The most distinctive residue of this site is a phenylalanine, the only aromatic side chain among the helix residues that the binder meets. It belongs to the Holliday junction resolvase of Rudiviridae, a viral enzyme that cuts four-way DNA junctions. The binder is a nanobody of 125 residues. Structures and outcomes alike were computed here, not measured.

Target sequence: MKNFRASGKYYEYKALDFLKQNGFFALRIPVSGTGKQPLPDIIAVRENTIYPIEVKSTSKNRIVIDDFQINKLFEFCKILSFCNCKPAILVFFKKYKNVILQEVYRNERTEIYFKK
Starting binder sequence: QVQLVESGGGVVQPGRSLRLSCAASGSTSDISLLGWYRQAPGKQRELVASIKTESGATNYADSVKGRFTISRDNSKNTMYLQMNSLKPEDTAVYYCYAESKYLSPRGNPVKEFYWGQGTQVTVSS

Structure prediction before any mutation:
């Protein structure tokens, strides 16, 4: 088991509140066991679109998301095959106090950056 | 980057009017929606009014319909909230809000969300 850190869980709750305040209907999915299920951190809905969301935070101006984490979002969307399901990453850029939501069109390693 | 600065808050008696202003600066060309949210003590932040920059379409919370009007002045890059017939229930911190939409270099849709610092409106006798 990795060291106890509240930062990841803190940003998941912060993301939930942020999404709700920005007009999404959102639910947080708590970790429920082995961690092998393709469950996103959050499910959010706005304008007939379902967003399985991975939440990330960084003190840098960019972050790389492994293909494994992206694949979880695409696998989750497979159970919603008759819905408009768009994998997305919500990133808190801590140094710049900025939040972006970026959709991910391809199931591959993804870099997300904050413009200066 | 978009910076939002609110002004116009204050203390007024019930039934009176107040006008809030929000000045936007920075990279404002990508703004797709502007709006006002408010947060009363002990409550969640709620949408008051919004306006889409391209279509001009407005949206109002039911509790303010007919009393509040959102508008823009494109020449000054400023948004307004005219608040008429104020009630004690309108007491809150009012936040200017903006949403930007653009494409990343690889063509992925990106949304950015901007908030002002808030301005206090107090309606009391």
């Amino acid at each position: 088991m990795k060291n106890f850190r509240a930062s990841g869980k803190y940003y998941e709750y912060k993301a939930l509140d942020f999404l709700k305040q920005n007009g999404f209907f959102a639910l947080r999915i708590p970790v429920s066991g082995t961690g092998k299920q393709p469950l996103p951190d959050i499910i959010a809905v706005r304008e007939n679109t379902i967003y399985p969301i991975e939440v990330k935070s960084t003190s840098k101006n960019r972050i790389v998301i492994d293909d494994f984490q992206i694949n979880k979002l695409f696998e989750f969307c497979k159970i919603l095959s008759f819905c408009n399901c768009k994998p997305a990453i919500l990133v808190f850029f801590k140094k710049y106090k900025n939040v972006i939501l970026q959709e991910v069109y391809r199931n591959e390693r993804t870099e997300i950056y904050f413009k200066k | 980057q978009v910076q939002l600065v609110e002004s116009g808050g204050g203390v007024v008696q019930p039934g009176r009017s107040l006008r809030l202003s929000c000045a936007a600066s920075g990279s404002t060309s990508d703004i797709s929606l502007l709006g006002w949210y408010r947060q009363a003590p002990g409550k969640q932040r709620e949408l008051v009014a919004s306006i889409k920059t391209e279509s001009g379409a407005t949206n109002y919370a039911d509790s303010v319909k007919g009393r509040f009007t959102i508008s823009r002045d494109n020449s000054k890059n400023t948004m307004y909230l005219q608040m008429n017939s104020l009630k004690p229930e309108d007491t809150a911190v009012y936040y200017c809000y903006a949403e930007s939409k653009y494409l990343s270099p690889r063509g992925n849709p990106v949304k950015e969300f901007y908030w002002g610092q808030g301005t206090q409106v107090t309606v009391s006798s």

Residues are numbered sequentially along each chain shown, not by an antibody scheme. The phenylalanine is Phe18 of the target, with polar Gln21 and Asn22 near it on the helix. Beside them runs a strand, Val99 to Glu103, which offers both greasy and charged side chains. Arg46 and Glu47 place opposite charges side by side, and Lys86, Tyr105 and Arg106 lie in loops. The starting binder met this surface mainly through its long third loop, CDR3. Each design below was compared with the incumbent, the best design up to that point.

### Lys52Arg + Tyr97Lys

The first design combined Lys52Arg in CDR2 with Tyr97Lys in CDR3. It ranked far higher than the starting design and became the incumbent. Lys52 had made no steady contact, whereas Arg52 formed a salt bridge with the target's Glu47, although it also lay near the like-charged Arg46. Lys97 kept Tyr97's hydrogen bond to Asn22 and packed against that residue, again close to Arg46. The new charge pair with Glu47 probably helped, but the two mutations were not separated.

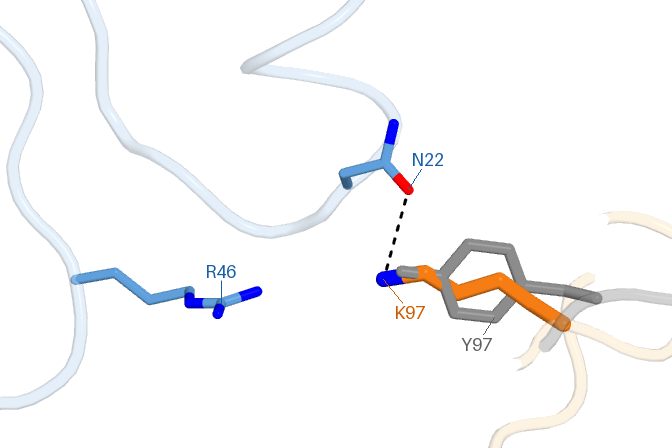
Close-up of Tyr97Lys with the target's Asn22 and Arg46; the old side chain is gray, the new one orange and the target's residues blue. Each close-up shows one of several predicted models, with close polar atoms joined by dashes; the description keeps to bonds found in a majority of the models.

### Lys111Ile

The second design carried Lys111Ile in CDR3. It scored above the incumbent and replaced it. Lys111 had paired with the target's Glu103 but sat near Arg46, which is also positive. Ile111 kept the backbone hydrogen bond with Leu101 and the packing on that residue, while the binder's Lys101 took up the salt bridge with Glu103. The likely gain was relief from repulsion at Arg46, with the pairing to Glu103 preserved by a neighbor.

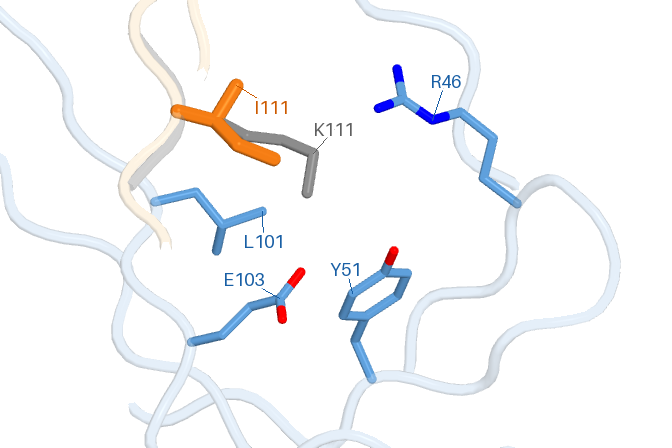
Close-up of Lys111Ile with the target's Arg46, Tyr51, Leu101 and Glu103.

### Arg52Gln + Arg106Tyr

The next design joined Arg52Gln in CDR2 to Arg106Tyr in CDR3. The predicted effect was negative, and the incumbent stayed. Gln52 replaced the salt bridge to the target's Glu47 with a hydrogen bond. Tyr106 gave up a salt bridge with Glu108 for marginal contact with Glu111, and the binder's Val110 lost its packing on Ile100. Glutamine is neutral, so weaker pairing with Glu47 may have contributed; the share of each mutation is unknown.

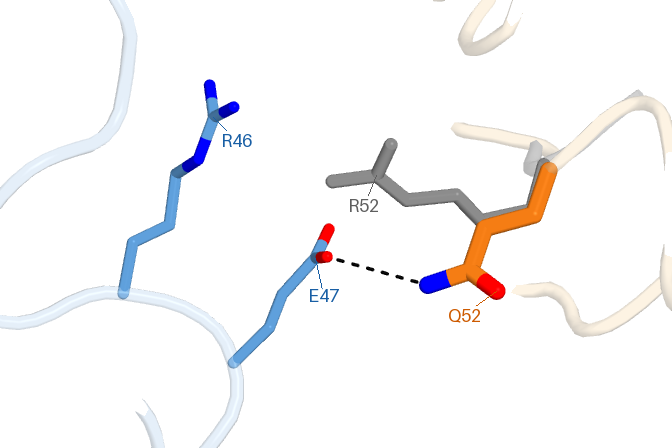
Close-up of Arg52Gln with the target's Arg46 and Glu47.

### Glu99Thr + Arg106Trp

Here two CDR3 mutations were made together, Glu99Thr and Arg106Trp. The design ranked far lower than the incumbent, which was retained. Glu99 had paired with the target's Arg46, and Arg106 with Glu108. Neither replacement could be placed with confidence, so their new contacts remain unknown. Threonine carries no charge with which to answer Arg46, a plausible part of the loss, but the pair was not tested apart.

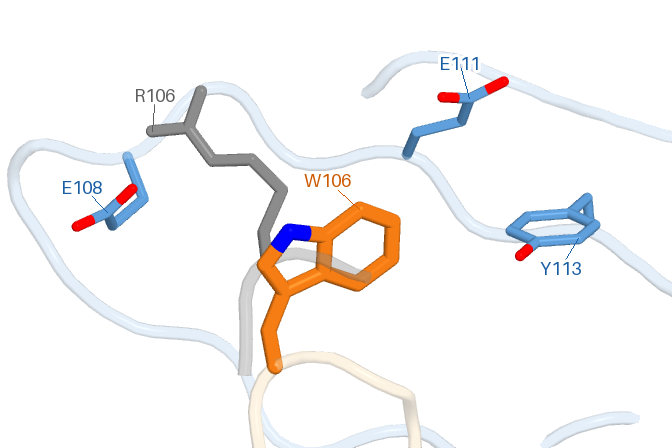
Close-up of Arg106Trp with the target's Glu108, Glu111 and Tyr113.

### Arg52Lys + Lys97Tyr + Ile111Leu

This design combined Arg52Lys, Lys97Tyr and Ile111Leu. It scored far below the incumbent, which did not change. Lys52 kept the salt bridge with the target's Glu47, and Leu111 kept both the backbone bond and the packing at Leu101. Tyr97 still bonded to and packed on Asn22, but lost the bond to its backbone. The binder's Lys101 also lost its salt bridge with Glu103. That lost charge pair may have mattered, yet the contacts do not account for so large a drop.

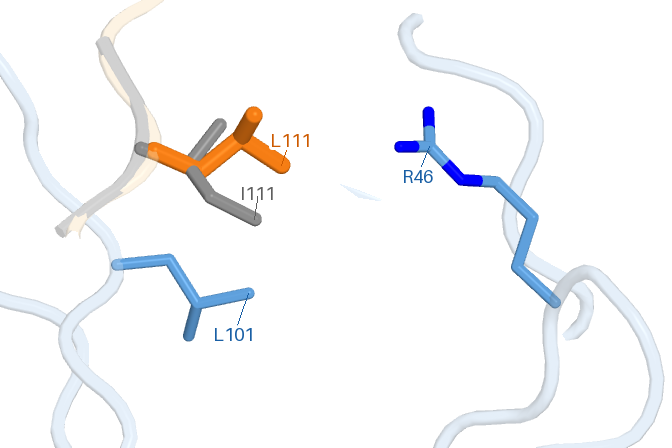
Close-up of Ile111Leu with the target's Arg46 and Leu101.

### Leu33Gln + Asn108Ile + Pro109Phe

The mutations were Leu33Gln in CDR1 with Asn108Ile and Pro109Phe in CDR3. The predicted effect was strongly negative, and the incumbent stood. Position 33 touched the target's Arg46 and Glu47 only lightly before and after. Ile108 still packed on Gln102 but lost Asn108's packing on Glu103 and its hydrogen bond to the Tyr105 backbone. Phe109 kept the backbone bond with Glu103 but not the packing on Glu103 and Tyr105. Isoleucine's nonpolar side chain cannot hydrogen-bond, which may explain part of the result.

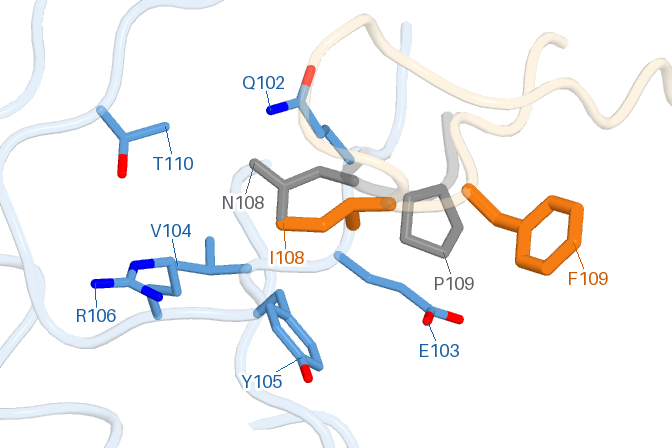
Close-up of Asn108Ile and Pro109Phe with the target's Gln102, Glu103, Val104, Tyr105, Arg106 and Thr110.

### Arg52Ser

Arg52Ser was made alone. The design ranked lower than the incumbent, which was kept. Ser52 made no steady contact, so the salt bridge with the target's Glu47 was gone. The binder's Lys101 also lost its pairing with Glu103, while Pro105 gained packing on Tyr113. Serine is short and uncharged, and so probably could not replace arginine opposite Glu47.

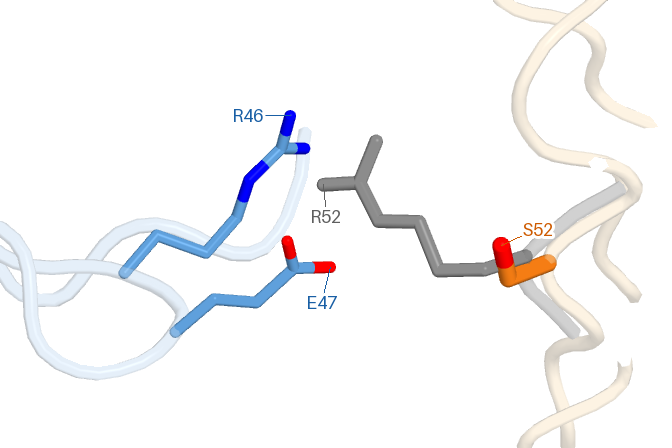
Close-up of Arg52Ser with the target's Arg46 and Glu47.

### Arg52Lys + Arg106Leu + Ile111Leu

Arg52Lys and Ile111Leu were combined with Arg106Leu. The design scored below the incumbent, which remained in place. Lys52 preserved the salt bridge with the target's Glu47, and Leu111 preserved both contacts with Leu101. Leu106 lost the pairing with Glu108 and only grazed Thr110; the binder's Lys101 again lost its salt bridge with Glu103. The missing charge pairs may have contributed, but no single mutation can be blamed.

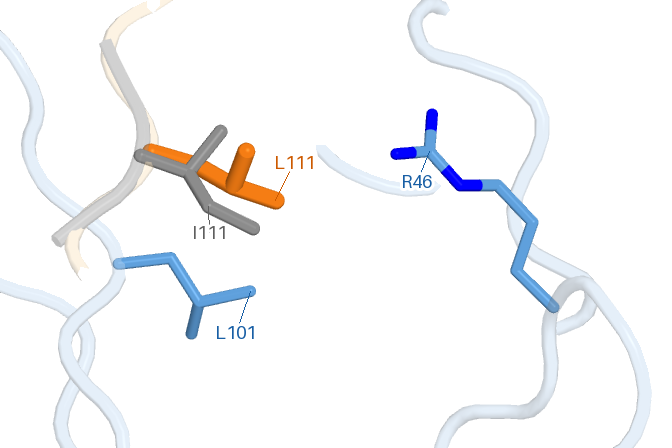
Close-up of Ile111Leu, here made with Arg52Lys and Arg106Leu, with the target's Arg46 and Leu101.

### Glu54Arg

Glu54Arg reversed a charge in CDR2. The design ranked level with the incumbent and was not carried forward. Neither Glu54 nor Arg54 made steady contact with the target, which probably explains why even a reversed charge had so little predicted effect. Elsewhere, the backbone of the binder's Arg106 gained a hydrogen bond to the target's Arg106, without a visible benefit in the ranking.

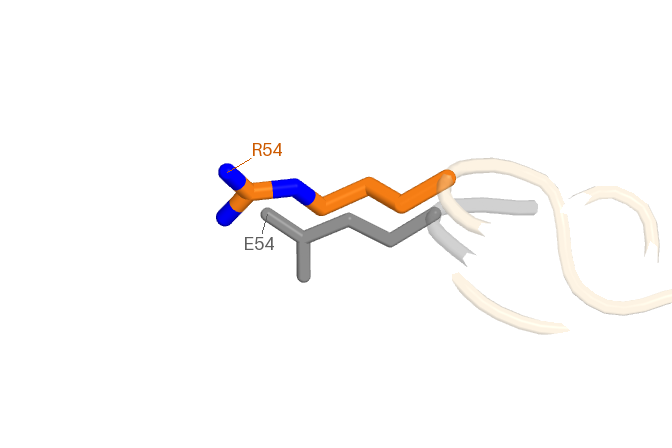
Close-up of Glu54Arg, with no target residue close enough to be drawn.

### Phe113His

Phe113His was a single mutation near the end of CDR3. It placed the design far below the incumbent, which was retained. Phe113 had packed on the target's Phe18, Asn22, Phe24 and Leu101. His113 had no reliably predicted position, so its contacts cannot be described. Histidine is more polar than phenylalanine and probably suited these largely nonpolar neighbors less well.

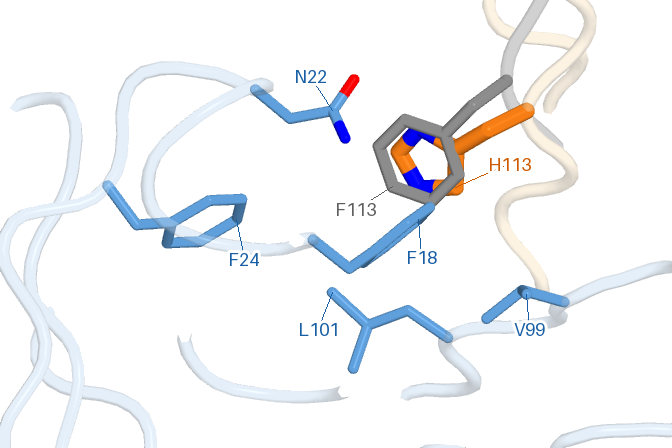
Close-up of Phe113His with the target's Phe18, Asn22, Phe24, Val99 and Leu101.

### Leu33Thr + Lys101Pro

This design paired Leu33Thr in CDR1 with Lys101Pro in CDR3. It ranked far lower, and the incumbent stayed. Leu33's slight contact with the target's Arg46 and Glu47 disappeared. Pro101 made no steady contact, ending the salt bridge with Glu103. Asn108 shifted its hydrogen bond from the backbone of Tyr105 to that of Glu103, Ile111 lost its packing on Leu101, and Glu112 gained a hydrogen bond to Asn98. Proline cannot supply the charge that Glu103 had paired with, a probable but unisolated cause.

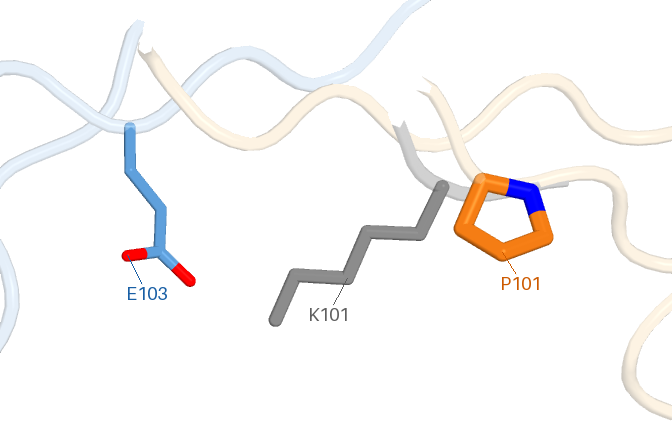
Close-up of Lys101Pro with the target's Glu103.

### Ser104Asp + Arg106Ser + Pro109Ser

Three CDR3 mutations, Ser104Asp, Arg106Ser and Pro109Ser, were made together. The predicted effect was positive, and the design became the incumbent. Asp104 turned a slight contact with the target's Gln102 into a hydrogen bond. Ser106 lost the salt bridge with Glu108, but its backbone bonded to the target's Arg106. Ser109 kept the backbone bond with Glu103 and the packing on Tyr105, and added a hydrogen bond to Tyr105. Asn108 gained packing on Val104 and a hydrogen bond to Thr110. The added polar contacts probably outweighed the lost salt bridge, though the three mutations cannot be ranked among themselves.

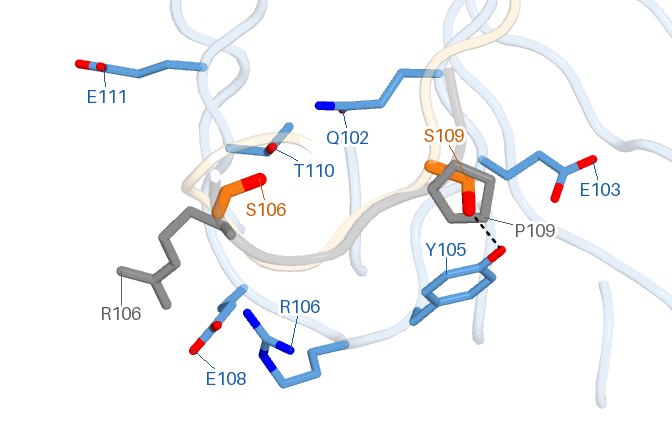
Close-up of Pro109Ser and Arg106Ser with the target's Gln102, Glu103, Tyr105, Arg106, Glu108, Thr110 and Glu111.

### Asn108Arg + Val110Met + Phe113Leu

Asn108Arg, Val110Met and Phe113Leu followed as one design. It scored far below the incumbent, which was kept. Asn108 had packed on the target's Gln102 and Val104 and bonded to Thr110 and the Tyr105 backbone; Phe113 had packed on Phe18, Asn22 and Leu101. Val110 had contributed only light contact. None of the new side chains had a dependable position. Leucine lacks phenylalanine's aromatic ring, which may have weakened the packing, but this design does not isolate it.

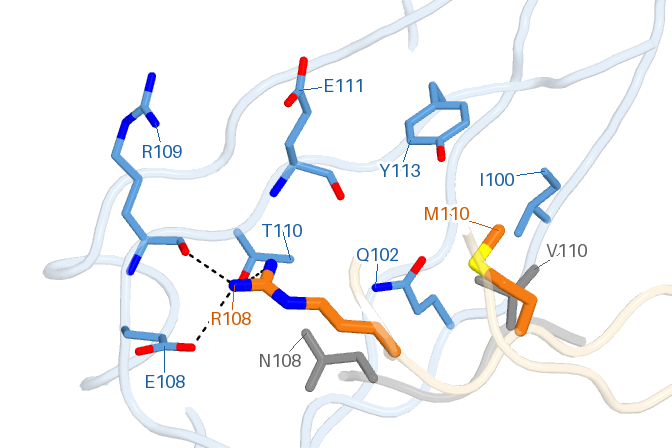
Close-up of Asn108Arg and Val110Met with the target's Ile100, Gln102, Glu108, Arg109, Thr110, Glu111 and Tyr113.

### Lys97Tyr + Tyr102Glu + Asn108Ser

The mutations here were Lys97Tyr, Tyr102Glu and Asn108Ser. The predicted effect was strongly negative, and the incumbent did not change. Glu102 gained a salt bridge with the target's Lys115. Tyr97, however, kept only a hydrogen bond to the Asn22 side chain, and Ser108 kept only packing on Gln102, losing Val104, Thr110 and the Tyr105 backbone. Serine is shorter than asparagine, so it may not have reached the same partners. The separate contributions are unresolved.

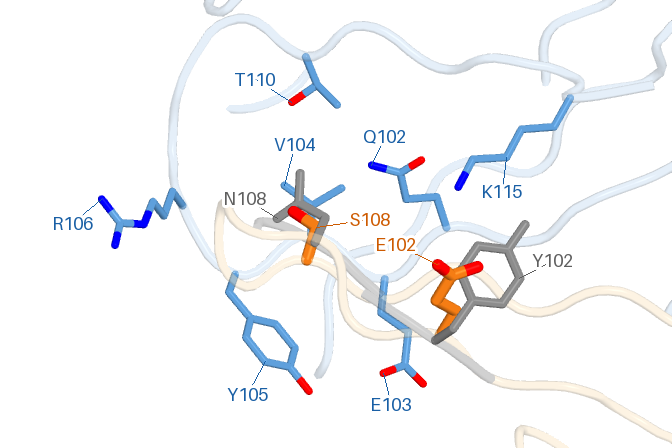
Close-up of Asn108Ser and Tyr102Glu with the target's Gln102, Glu103, Val104, Tyr105, Arg106, Thr110 and Lys115.

### Glu112Tyr + Phe113Leu

Glu112Tyr was combined with Phe113Leu. The design ranked far lower than the incumbent, which remained. Glu112 had only brushed the target's Ile100, whereas Phe113 had packed on Phe18, Asn22 and Leu101. Neither new residue was confidently placed. Loss of the aromatic ring at 113 is again a possible reason, but the pair alone cannot establish it.

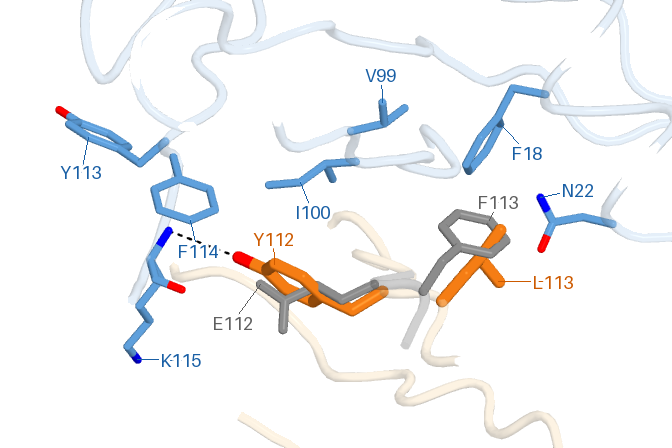
Close-up of Phe113Leu and Glu112Tyr with the target's Phe18, Asn22, Val99, Ile100, Tyr113, Phe114 and Lys115.

### Tyr102Phe + Ser106Leu + Ser109Arg

This design contained Tyr102Phe, Ser106Leu and Ser109Arg. It scored below the incumbent, which was retained. Position 102 made no steady contact in either form. Leu106 packed on the target's Thr110 but lost the backbone bond to Arg106. Arg109 kept the bonds to Glu103 and Tyr105 and formed a salt bridge with Glu103, while the binder's Lys101 lost its own. One positive charge had thus apparently replaced another, giving little net gain, and Arg109 also lay near the like-charged Lys86.

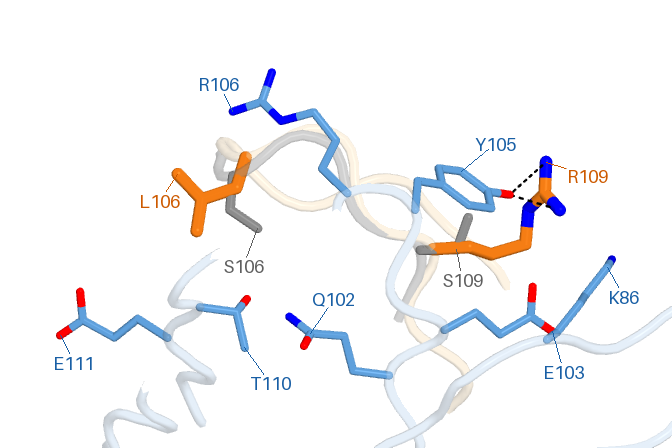
Close-up of Ser109Arg and Ser106Leu with the target's Lys86, Gln102, Glu103, Tyr105, Arg106, Thr110 and Glu111.

### Phe113Leu

Phe113Leu was now made alone. The design ranked far lower, leaving the incumbent in place. The packing of Phe113 on the target's Phe18, Asn22 and Leu101 was replaced by a side chain without a confident position. Leucine is nonpolar but smaller and not aromatic, so greasiness alone was probably not enough here.

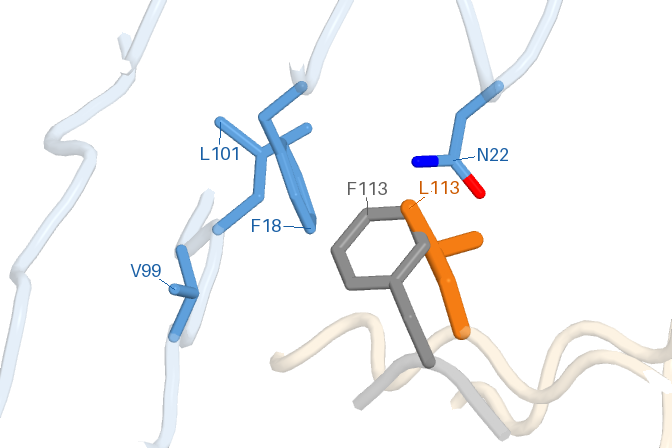
Close-up of Phe113Leu as a single mutation with the target's Phe18, Asn22, Val99 and Leu101.

### Lys101Leu

Lys101Leu was also a single mutation. It scored far below the incumbent, which was kept. Lys101 had paired with the target's Glu103 despite lying near Lys86; Leu101 of the binder made no steady contact. Tyr37 lost its hydrogen bond to the Gly23 backbone, and Asn108 lost its contacts with Val104 and Thr110. New packing by Tyr102, Ser109 and Val110 did not compensate. An uncharged side chain probably could not satisfy Glu103.

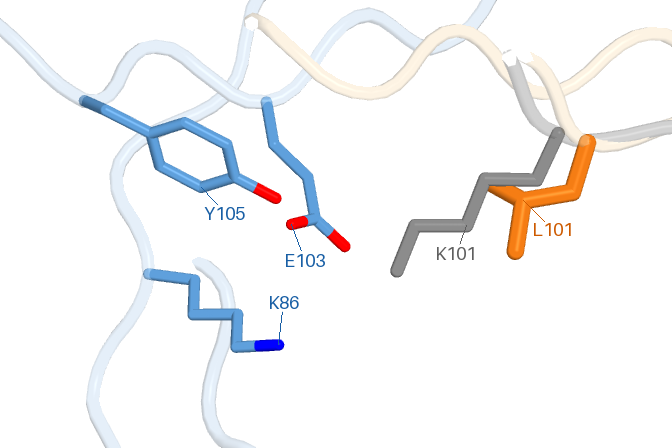
Close-up of Lys101Leu with the target's Lys86, Glu103 and Tyr105.

### The complete interface

The best design overall was the one that introduced Ser104Asp + Arg106Ser + Pro109Ser, on top of Lys52Arg, Tyr97Lys and Lys111Ile. It ranked far higher than the starting design.

Final binder sequence: QVQLVESGGGVVQPGRSLRLSCAASGSTSDISLLGWYRQAPGKQRELVASIRTESGATNYADSVKGRFTISRDNSKNTMYLQMNSLKPEDTAVYYCKAESKYLDPSGNSVIEFYWGQGTQVTVSS

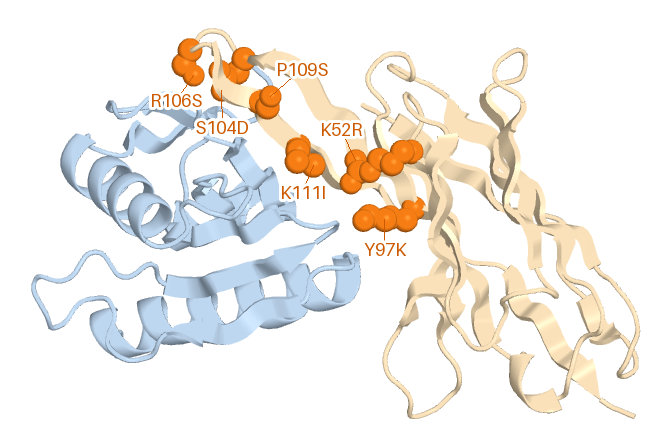
The whole final complex, with the target pale blue, the binder pale orange and the side chains that differ from the start shown as orange spheres.

The predictions favored a binder that meets this target with a large aromatic residue at one end of CDR3 and well-placed charges around it. The clearest requirement was phenylalanine at 113, against the target's Phe18, Asn22 and Leu101: histidine and leucine each ranked far lower when tested alone. Lysine at 101, facing Glu103, was similarly favored over leucine. At 52, arginine facing Glu47 was favored over serine; glutamine and lysine appeared only in combinations that ranked lower. At 111, isoleucine beside Leu101 was favored over lysine, whereas leucine was never tested alone.

Other preferences are less certain. Lys97 at Asn22, Glu99 at Arg46 and Asn108 near Tyr105 and Thr110 were changed only alongside other residues, though every design that altered them after the first ranked far lower. Asp104, Ser106 and Ser109 were favored as a set. Position 54, without target contact, tolerated a reversed charge. The predictions therefore advise against shrinking or polarizing residue 113, removing the charges that face Glu47 and Glu103, or assuming that a new salt bridge will repay contacts lost elsewhere.